The target was a YbhB/YbcL family Raf kinase inhibitor-like protein from Pseudomonadota.

Target sequence: MTPQVFADSPPVKKVYDTIVLHSASLSQNATIDNKQVYKGFGCEGENLSPQISWEGIPAEAKSLALTYYDPDAPSGSGWWHWTVFNIPTSVAEIPEGVSGTDAMPKGAIEGRTDFGESKFGGSCPPVGDKPHRYFLTLHALDVEKLDLDAHAPGAMVGYFINAHSLGQAQIMAVYGR

Starting antibody Fv, with its heavy chain (HC) and light chain (LC) each numbered sequentially: VH: QVQLVQSGAEVKKPGSSVKVSCKASGGIDRYFSISWVRQAPGQGLEWMGWIIIGYSFKNYAQKFQGRVIITADESSNTAYMELNSLKSEDTAVYYCAKLVDYYSIFEDDLDDDDIDIWGQGTMVTVSS VL: DIVLTQTPLSLPVSLGDQASISCRSSQSVDGYYGMSTFHWYLQKPGQSPKLLIYKISERASGVPDRFSGSGSGTDFTLKISRVEAEDLGVYFCSQVTHPNIATFGAGTKLELK

Predicted structure:
Amino acid sequence: MTPQVFADSPPVKKVYDTIVLHSASLSQNATIDNKQVYKGFGCEGENLSPQISWEGIPAEAKSLALTYYDPDAPSGSGWWHWTVFNIPTSVAEIPEGVSGTDAMPKGAIEGRTDFGESKFGGSCPPVGDKPHRYFLTLHALDVEKLDLDAHAPGAMVGYFINAHSLGQAQIMAVYGR
Amino acid sequence: QVQLVQSGAEVKKPGSSVKVSCKASGGIDRYFSISWVRQAPGQGLEWMGWIIIGYSFKNYAQKFQGRVIITADESSNTAYMELNSLKSEDTAVYYCAKLVDYYSIFEDDLDDDDIDIWGQGTMVTVSS
Amino acid sequence: DIVLTQTPLSLPVSLGDQASISCRSSQSVDGYYGMSTFHWYLQKPGQSPKLLIYKISERASGVPDRFSGSGSGTDFTLKISRVEAEDLGVYFCSQVTHPNIATFGAGTKLELK
Repeated sequence: MTPQVFADSPPVKKVYDTIVLHSASLSQNATIDNKQVYKGFGCEGENLSPQISWEGIPAEAKSLALTYYDPDAPSGSGWWHWTVFNIPTSVAEIPEGVSGTDAMPKGAIEGRTDFGESKFGGSCPPVGDKPHRYFLTLHALDVEKLDLDAHAPGAMVGYFINAHSLGQAQIMAVYGR
Repeated sequence: QVQLVQSGAEVKKPGSSVKVSCKASGGIDRYFSISWVRQAPGQGLEWMGWIIIGYSFKNYAQKFQGRVIITADESSNTAYMELNSLKSEDTAVYYCAKLVDYYSIFEDDLDDDDIDIWGQGTMVTVSS
Repeated sequence: DIVLTQTPLSLPVSLGDQASISCRSSQSVDGYYGMSTFHWYLQKPGQSPKLLIYKISERASGVPDRFSGSGSGTDFTLKISRVEAEDLGVYFCSQVTHPNIATFGAGTKLELK
């Protein structure tokens, strides 16, 4: 059961469309608040992870995963701002600002972001760019655990999430400076 | 110190395939990555693709998509590069390398001597 | 895809000369995402390439201080303040884009007149 070439990922499985994602921190199509802006690279945000809650997880799900991804970054492969995987299906919320603390759900692992740290990194698009889109996505997975740890880079975490996803829900917000 | 040791030189006919190995030693972790880079005689360096050995997570250069297959065997810490449908212009030295990580832009200090490591190269000659 | 254009392709020198090699990227990598991913390599005859300068201006371990790198945006320069015999070979610029895609310039051959 070896994961295949990144470009050769299998087609998307049947997707359950039952998940509803809520956030007190991010709103669909809204401008991202200073709380979720990065602290560094000329940005002076608070760098707080967003509050997230959900419902409608398929009964077949064995774990959950969460990603926060900017496809508009000039890196050529986007920018992975946050990954959280191995979330128990009994969990229905991640409070605001808990990234990198013991208040993260037990069993959950935060992967390495494209900032190089295994915790939430807020928005900080290049000055003068068209506002970037930031996708907060929750996935229900068909495995209890991904065989990854906190050193796993975001694109790798995303690849394995997609290979095991039973369904997803997302919120897209924007930020420019 | 991490070392990369490659398989020996090969002579191939057009239309055939070659598979080059690259063994990493010296205490690597599951996230250790290998790039494959080739150099035709008298020419520059051309990146072909990349793999994380422990997970077989990989990416290919667009030019080689469909002709190159990069694989790994974690139990032996060995990466492989197979190039198919060989042509005379594929005659080159093929290197495996651990290149400076993209994420190094966030590192405070990069004075580890293992940040960039090259194998000795494998000459592949394609002639009719 | 990014293209790196080196100039000159051949640089004849006398020992003790100052040498300067330019590299231009086809894309400006503005802001924080790409500025530190630019590197220089030296390849001596019969050897694998060796990292010389990384993150635009940082000398790799064991590299003498006569080597310096600079640049921003699309334009980058490698300078050698006084060329020594051990400096002869081919110099490559390189740029790495996320996640670890490398691009190399065509090379500059530093050789004796």

All the structures and binding outcomes here were estimated by computation, and none was measured.

The first design changed HC R to Y at position 30 and D to S at position 101. HC R30 had formed a salt bridge with target D147, while HC D101 only grazed target R112. The model suggested far lower affinity than for the parent sequence, the best design so far, so neither edit was kept. The antibody could not be placed reliably. Tyrosine cannot replace a positive charge, which may have mattered.

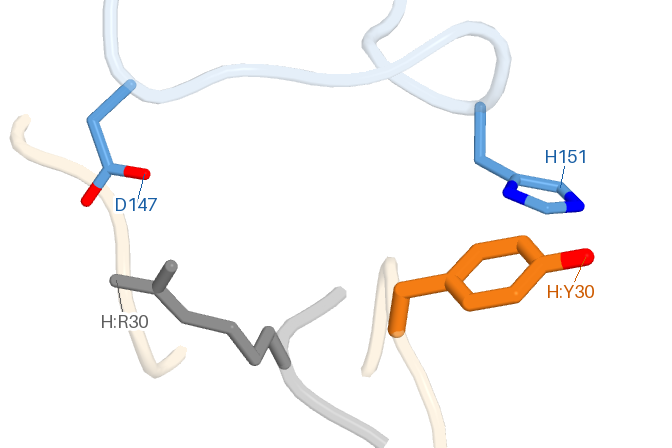
HC R to Y at position 30, overlaid on the parent pose near target D147 and H151, with the old side chain gray, the new one orange and target residues blue. The close-ups each come from a single predicted structure, whose polar contacts are dashed; the text follows the consensus of the predictions, so the two can differ.

Next came HC Y to K at position 31 and Y to V at position 55. HC Y31 had hydrogen-bonded to target D149 and lain against H151, A152, P153 and M156. HC Y55 had touched target L148, M156 and the D147 backbone. Interaction was predicted to be strongly disfavoured, and the edits were dropped. No dependable pose emerged, perhaps because both rings had covered a largely nonpolar patch.

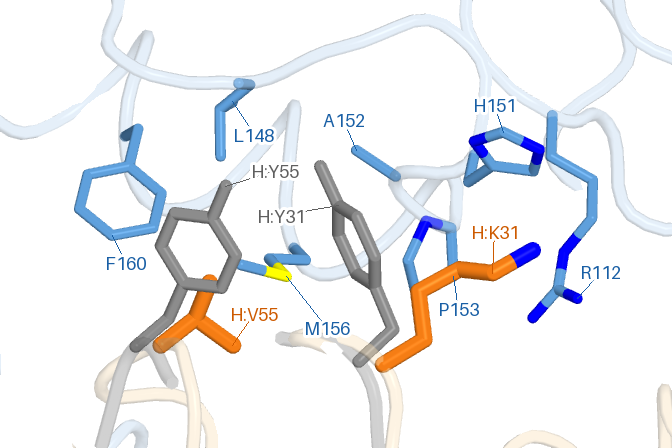
The HC edits at positions 31 and 55, overlaid on the parent pose near target L148, H151 and M156.

The third design changed LC G to F at position 34 and H to K at position 98. LC G34 had no lasting contact, while LC H98 touched target S75 and hydrogen-bonded to S77 and D114. The target was predicted to associate more readily with this design, which became the parent sequence.

LC F34 now rested on target P74. LC K98 formed a salt bridge with target D114, lay against W79, and hydrogen-bonded to S75, S77 and the G78 backbone. A ring against proline and an amine among oxygens both made chemical sense, and either could have outweighed the few HC contacts lost.

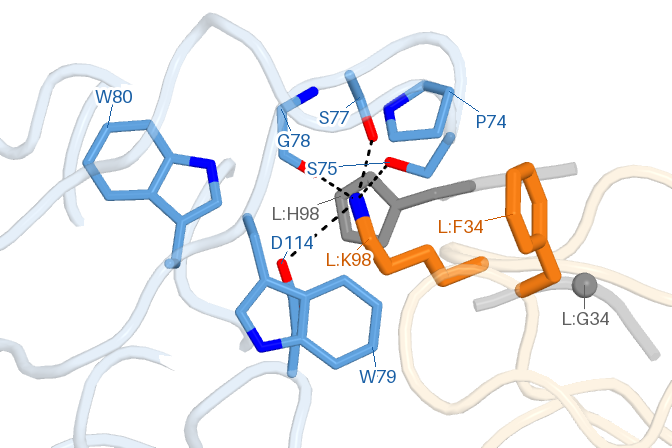
LC G to F at position 34 and H to K at position 98, with target P74, S77, W79 and D114.

We then come to HC F to N at position 57, paired with LC P to G at position 99. HC F57 had sat against A155, M156 and Y159 on a target helix, and LC P99 had brushed target S77. The computed effect was a large reduction in binding, and the parent sequence stayed. The pose was uncertain. Asparagine probably suited that greasy helix poorly, though glycine may also have loosened the LC loop.

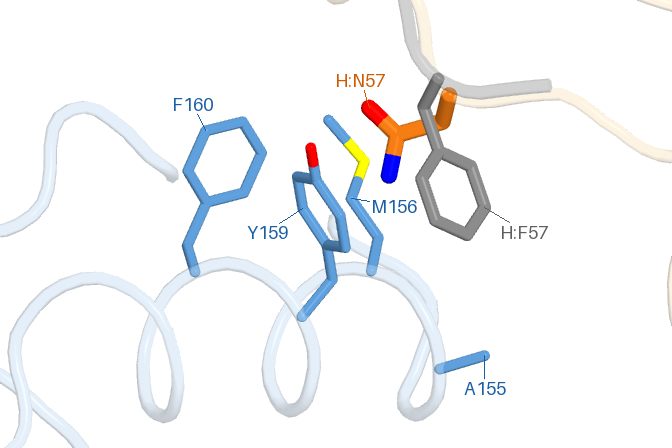
HC F to N at position 57, overlaid on the parent pose beside target A155, M156 and Y159.

The fifth design put in methionine twice: HC F to M at position 106 and LC Y to M at position 32. HC F106 had contacted target F115 and G116, and LC Y32 had contacted target F41, W79, F115 and C124. Modeling suggested that the binder lost affinity, so both were set aside. LC M32 kept the same partners, but HC M106 held none, which pointed tentatively to the missing HC ring.

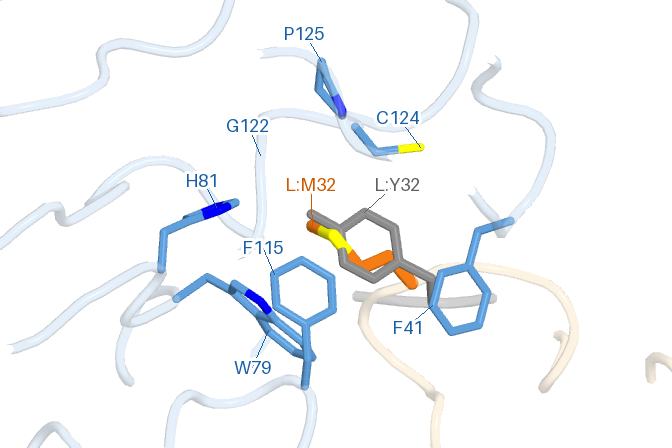
LC Y to M at position 32, among target F41, W79, F115 and C124.

Those same starting residues at HC 30 and LC 32, one bridging to target D147 and the other among the target's aromatics, were edited next: HC R to W at position 30 and LC Y to F at position 32. The prediction was much looser binding, and neither edit stayed. No trustworthy pose was found. Losing the salt bridge was again a suspect, although the tyrosine hydroxyl could not be excluded.

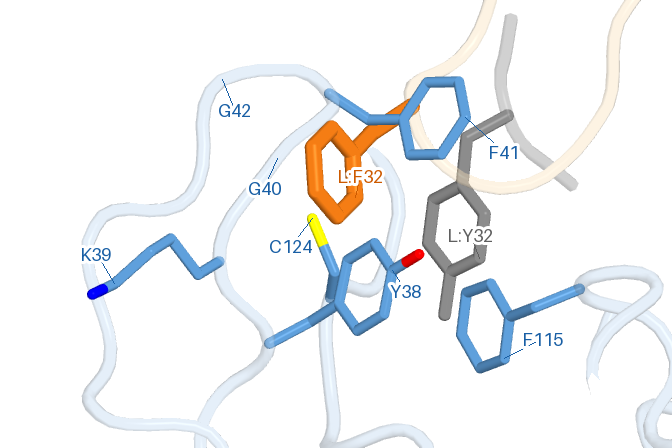
LC Y to F at position 32, overlaid on the parent pose near target F41, F115 and C124.

The seventh design changed HC F to A at position 106, beside target F115 and G116, and HC E to W at position 107, where glutamate had formed a salt bridge with target R112. The model put affinity below that of the parent sequence, which remained. HC A106 made no steady contact. HC W107 leaned on target R112 and G116, and HC D109 took over the salt bridge, apparently without making up for the losses.

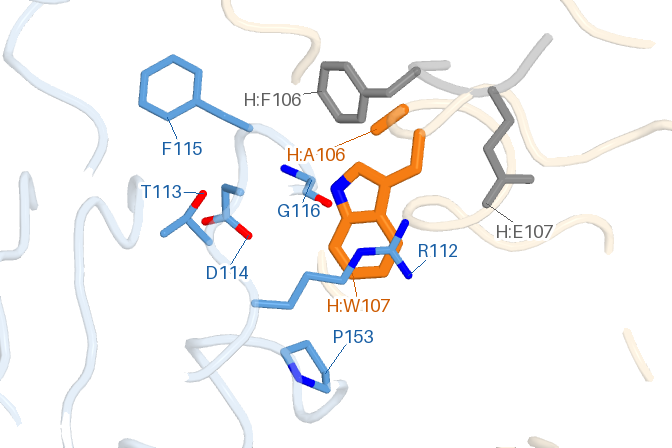
The HC edits at positions 106 and 107 near target R112, F115 and G116, with the old binder laid onto the new pose.

Then came HC E to Y at position 107, the partner of target R112, with LC F to Y at position 34, the ring on target P74. Interaction was expected to be disfavoured, and these edits were also left behind. LC Y34 still touched target P74, while HC Y107 hydrogen-bonded to the target's G116 backbone. That neutral bond was probably a poor exchange for a charge pair.

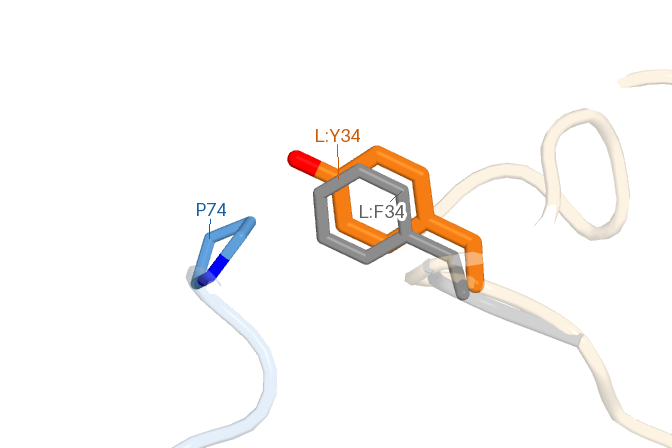
LC F to Y at position 34, beside target P74.

The ninth design changed HC F to G at position 57 and F to S at position 106. These rings had covered the target's M156 helix and F115 loop, respectively. The target was predicted to associate far less readily, and the parent sequence stood. There was no reliable pose, plausibly because such small residues left both surfaces bare.

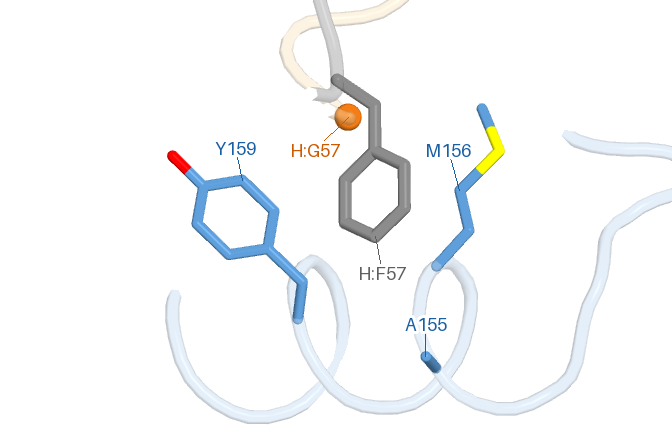
HC F to G at position 57, overlaid on the parent pose near target A155, M156 and Y159.

Next were HC Y to N at position 102 and Y to S at position 103. HC Y102 had hydrogen-bonded to the target's D114 backbone, and HC Y103 had lain against target R112, G116 and P153. The modelled effect was a sharp reduction in binding, so neither was retained. The antibody shifted and both new residues only skimmed the target, presumably being too short to fill the space.

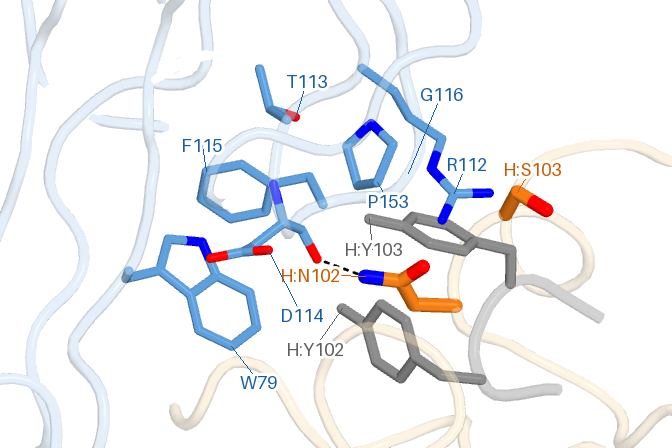
The HC edits at positions 102 and 103, near target R112, D114, G116 and P153.

The eleventh design changed HC Y to H at position 31 and LC Y to D at position 33. HC Y31 had hydrogen-bonded to target D149 and touched H151, A152 and M156. LC Y33 had hydrogen-bonded to target D70 and touched A73, P74, W79, P125, P126 and H132. Modeling suggested that the binder gained affinity, and this became the parent sequence.

HC H31 kept a hydrogen bond to target D149 and stayed against H151 and A152. LC D33 still touched target A73, P74 and P126, but brought a negative charge near D70. HC Y55 also lost its contacts with target D147 and F160. These contacts did not explain the gain, and neither edit was tested alone.

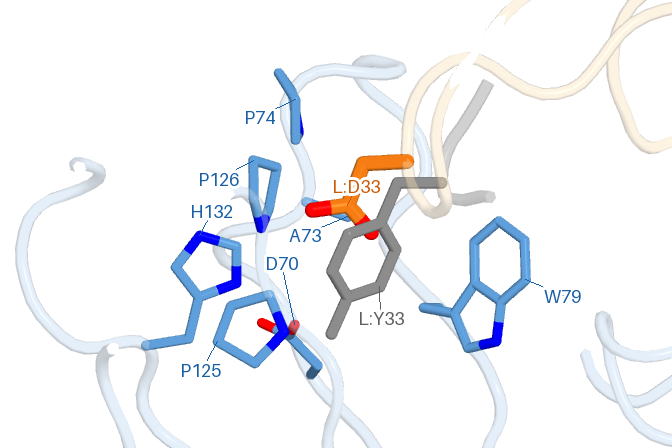
LC Y to D at position 33, with target D70, A73, P74 and P126.

From there, HC I to Q at position 52 was paired with HC F to L at position 106. HC I52 had touched target M156, and HC F106 had spanned target D114, F115 and G116. The binder was predicted to hold much less tightly, and both edits were discarded. The pose was unresolved. Polar glutamine may have suited the methionine poorly, and leucine lacked the flat face of a ring.

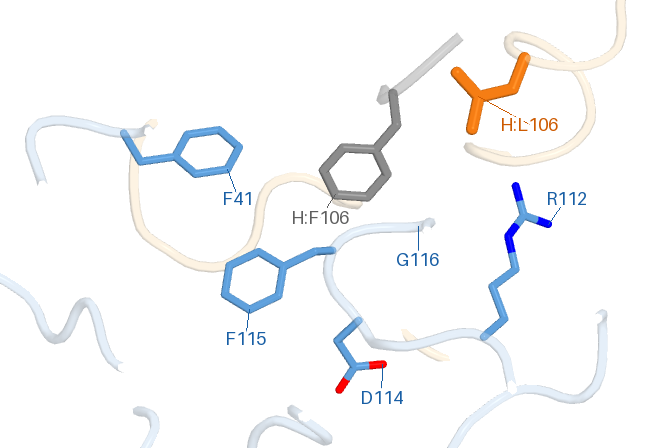
HC F to L at position 106, overlaid on the parent pose near target D114, F115 and G116.

The thirteenth design changed HC Y to Q at position 103, against target R112, G116 and P153, and LC K to Y at position 98, which had engaged target S77, G78, W79 and D114. The model suggested far lower affinity, leaving the parent sequence in place. No credible pose formed. Either the lost HC ring or a bulky, neutral residue beside target D114 could have been responsible.

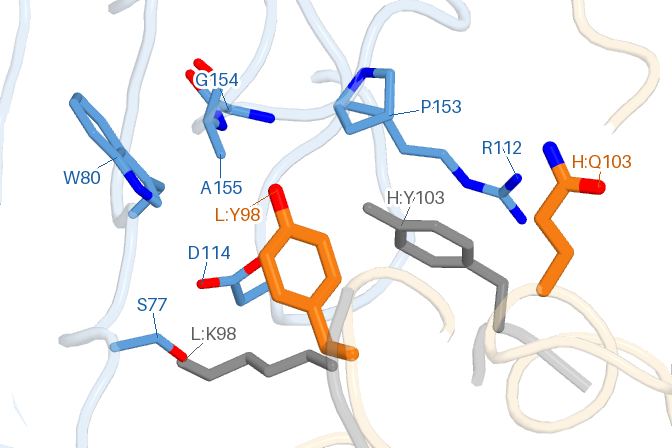
The edits at HC 103 and LC 98, overlaid on the parent pose near target S77, R112, D114 and P153.

Another design changed HC V to I at position 100, which had no regular contact, and returned LC K to H at position 98, the salt-bridge partner of target D114. Predicted interaction was essentially unaffected, and the parent sequence was kept. HC I100 stayed clear of the target, while LC H98 hydrogen-bonded to target D114. In this setting, a hydrogen bond seemed to suffice.

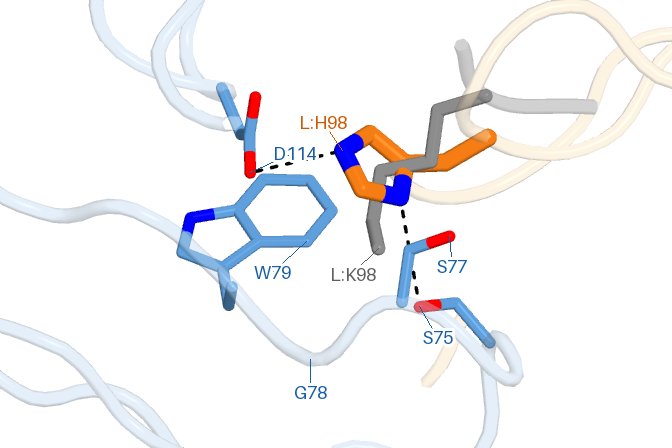
LC K to H at position 98, with target S77, W79 and D114.

The fifteenth design changed HC E to V at position 107, which had paired with target R112, and LC I to R at position 101, which had no stable contact. The target was predicted to associate far less readily, so neither edit was adopted. Neither new residue engaged the target, the pose moved, and LC M35 left target W79. The lost salt bridge may have helped position the antibody.

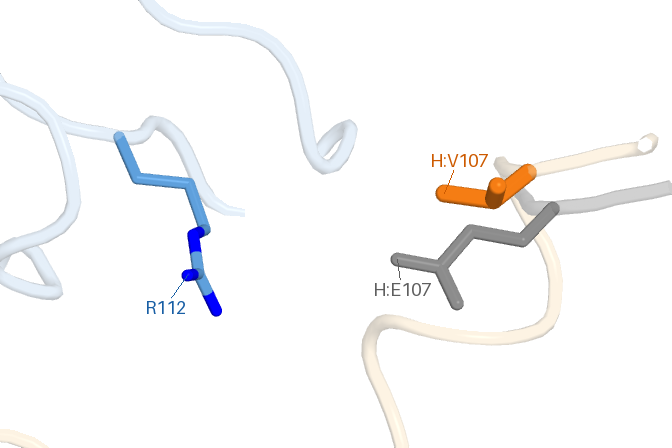
HC E to V at position 107, near target R112.

The best design overall was therefore the eleventh, carrying HC H31 and LC D33, F34 and K98. Its predicted binding was far better than at the start, with moderate confidence in the interface.

Final sequence: VH: QVQLVQSGAEVKKPGSSVKVSCKASGGIDRHFSISWVRQAPGQGLEWMGWIIIGYSFKNYAQKFQGRVIITADESSNTAYMELNSLKSEDTAVYYCAKLVDYYSIFEDDLDDDDIDIWGQGTMVTVSS VL: DIVLTQTPLSLPVSLGDQASISCRSSQSVDGYDFMSTFHWYLQKPGQSPKLLIYKISERASGVPDRFSGSGSGTDFTLKISRVEAEDLGVYFCSQVTKPNIATFGAGTKLELK

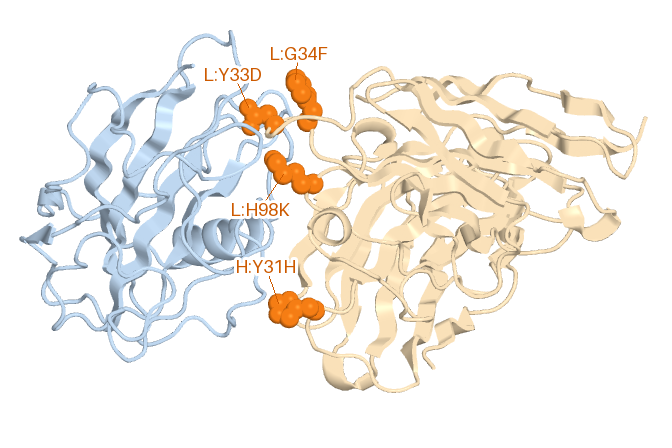
The final complex, with the target pale blue, the binder pale orange and the side chains that differ from the start as orange spheres.

So what did this target want? Every edit came with a partner, so the lessons remain inferences. The predictions favored opposite charges, with HC R30 facing target D147 and HC E107 facing target R112. They favored nonpolar cover from HC I52, Y55 and F57 around target M156, and rings at HC 102, 103 and 106 along the target's R112 to G116 loop.

They also favored hydrogen-bonding partners for the target's aspartates: histidine or tyrosine at HC 31 for D149, and lysine or histidine at LC 98 for D114. LC Y32 and M35 covered the target's aromatic patch, and aspartate was accepted at LC 33 despite nearby target D70. What the predictions argued against was neutralizing HC 30 or 107, or replacing the rings at HC 57, 103 and 106 with small, polar or aliphatic side chains.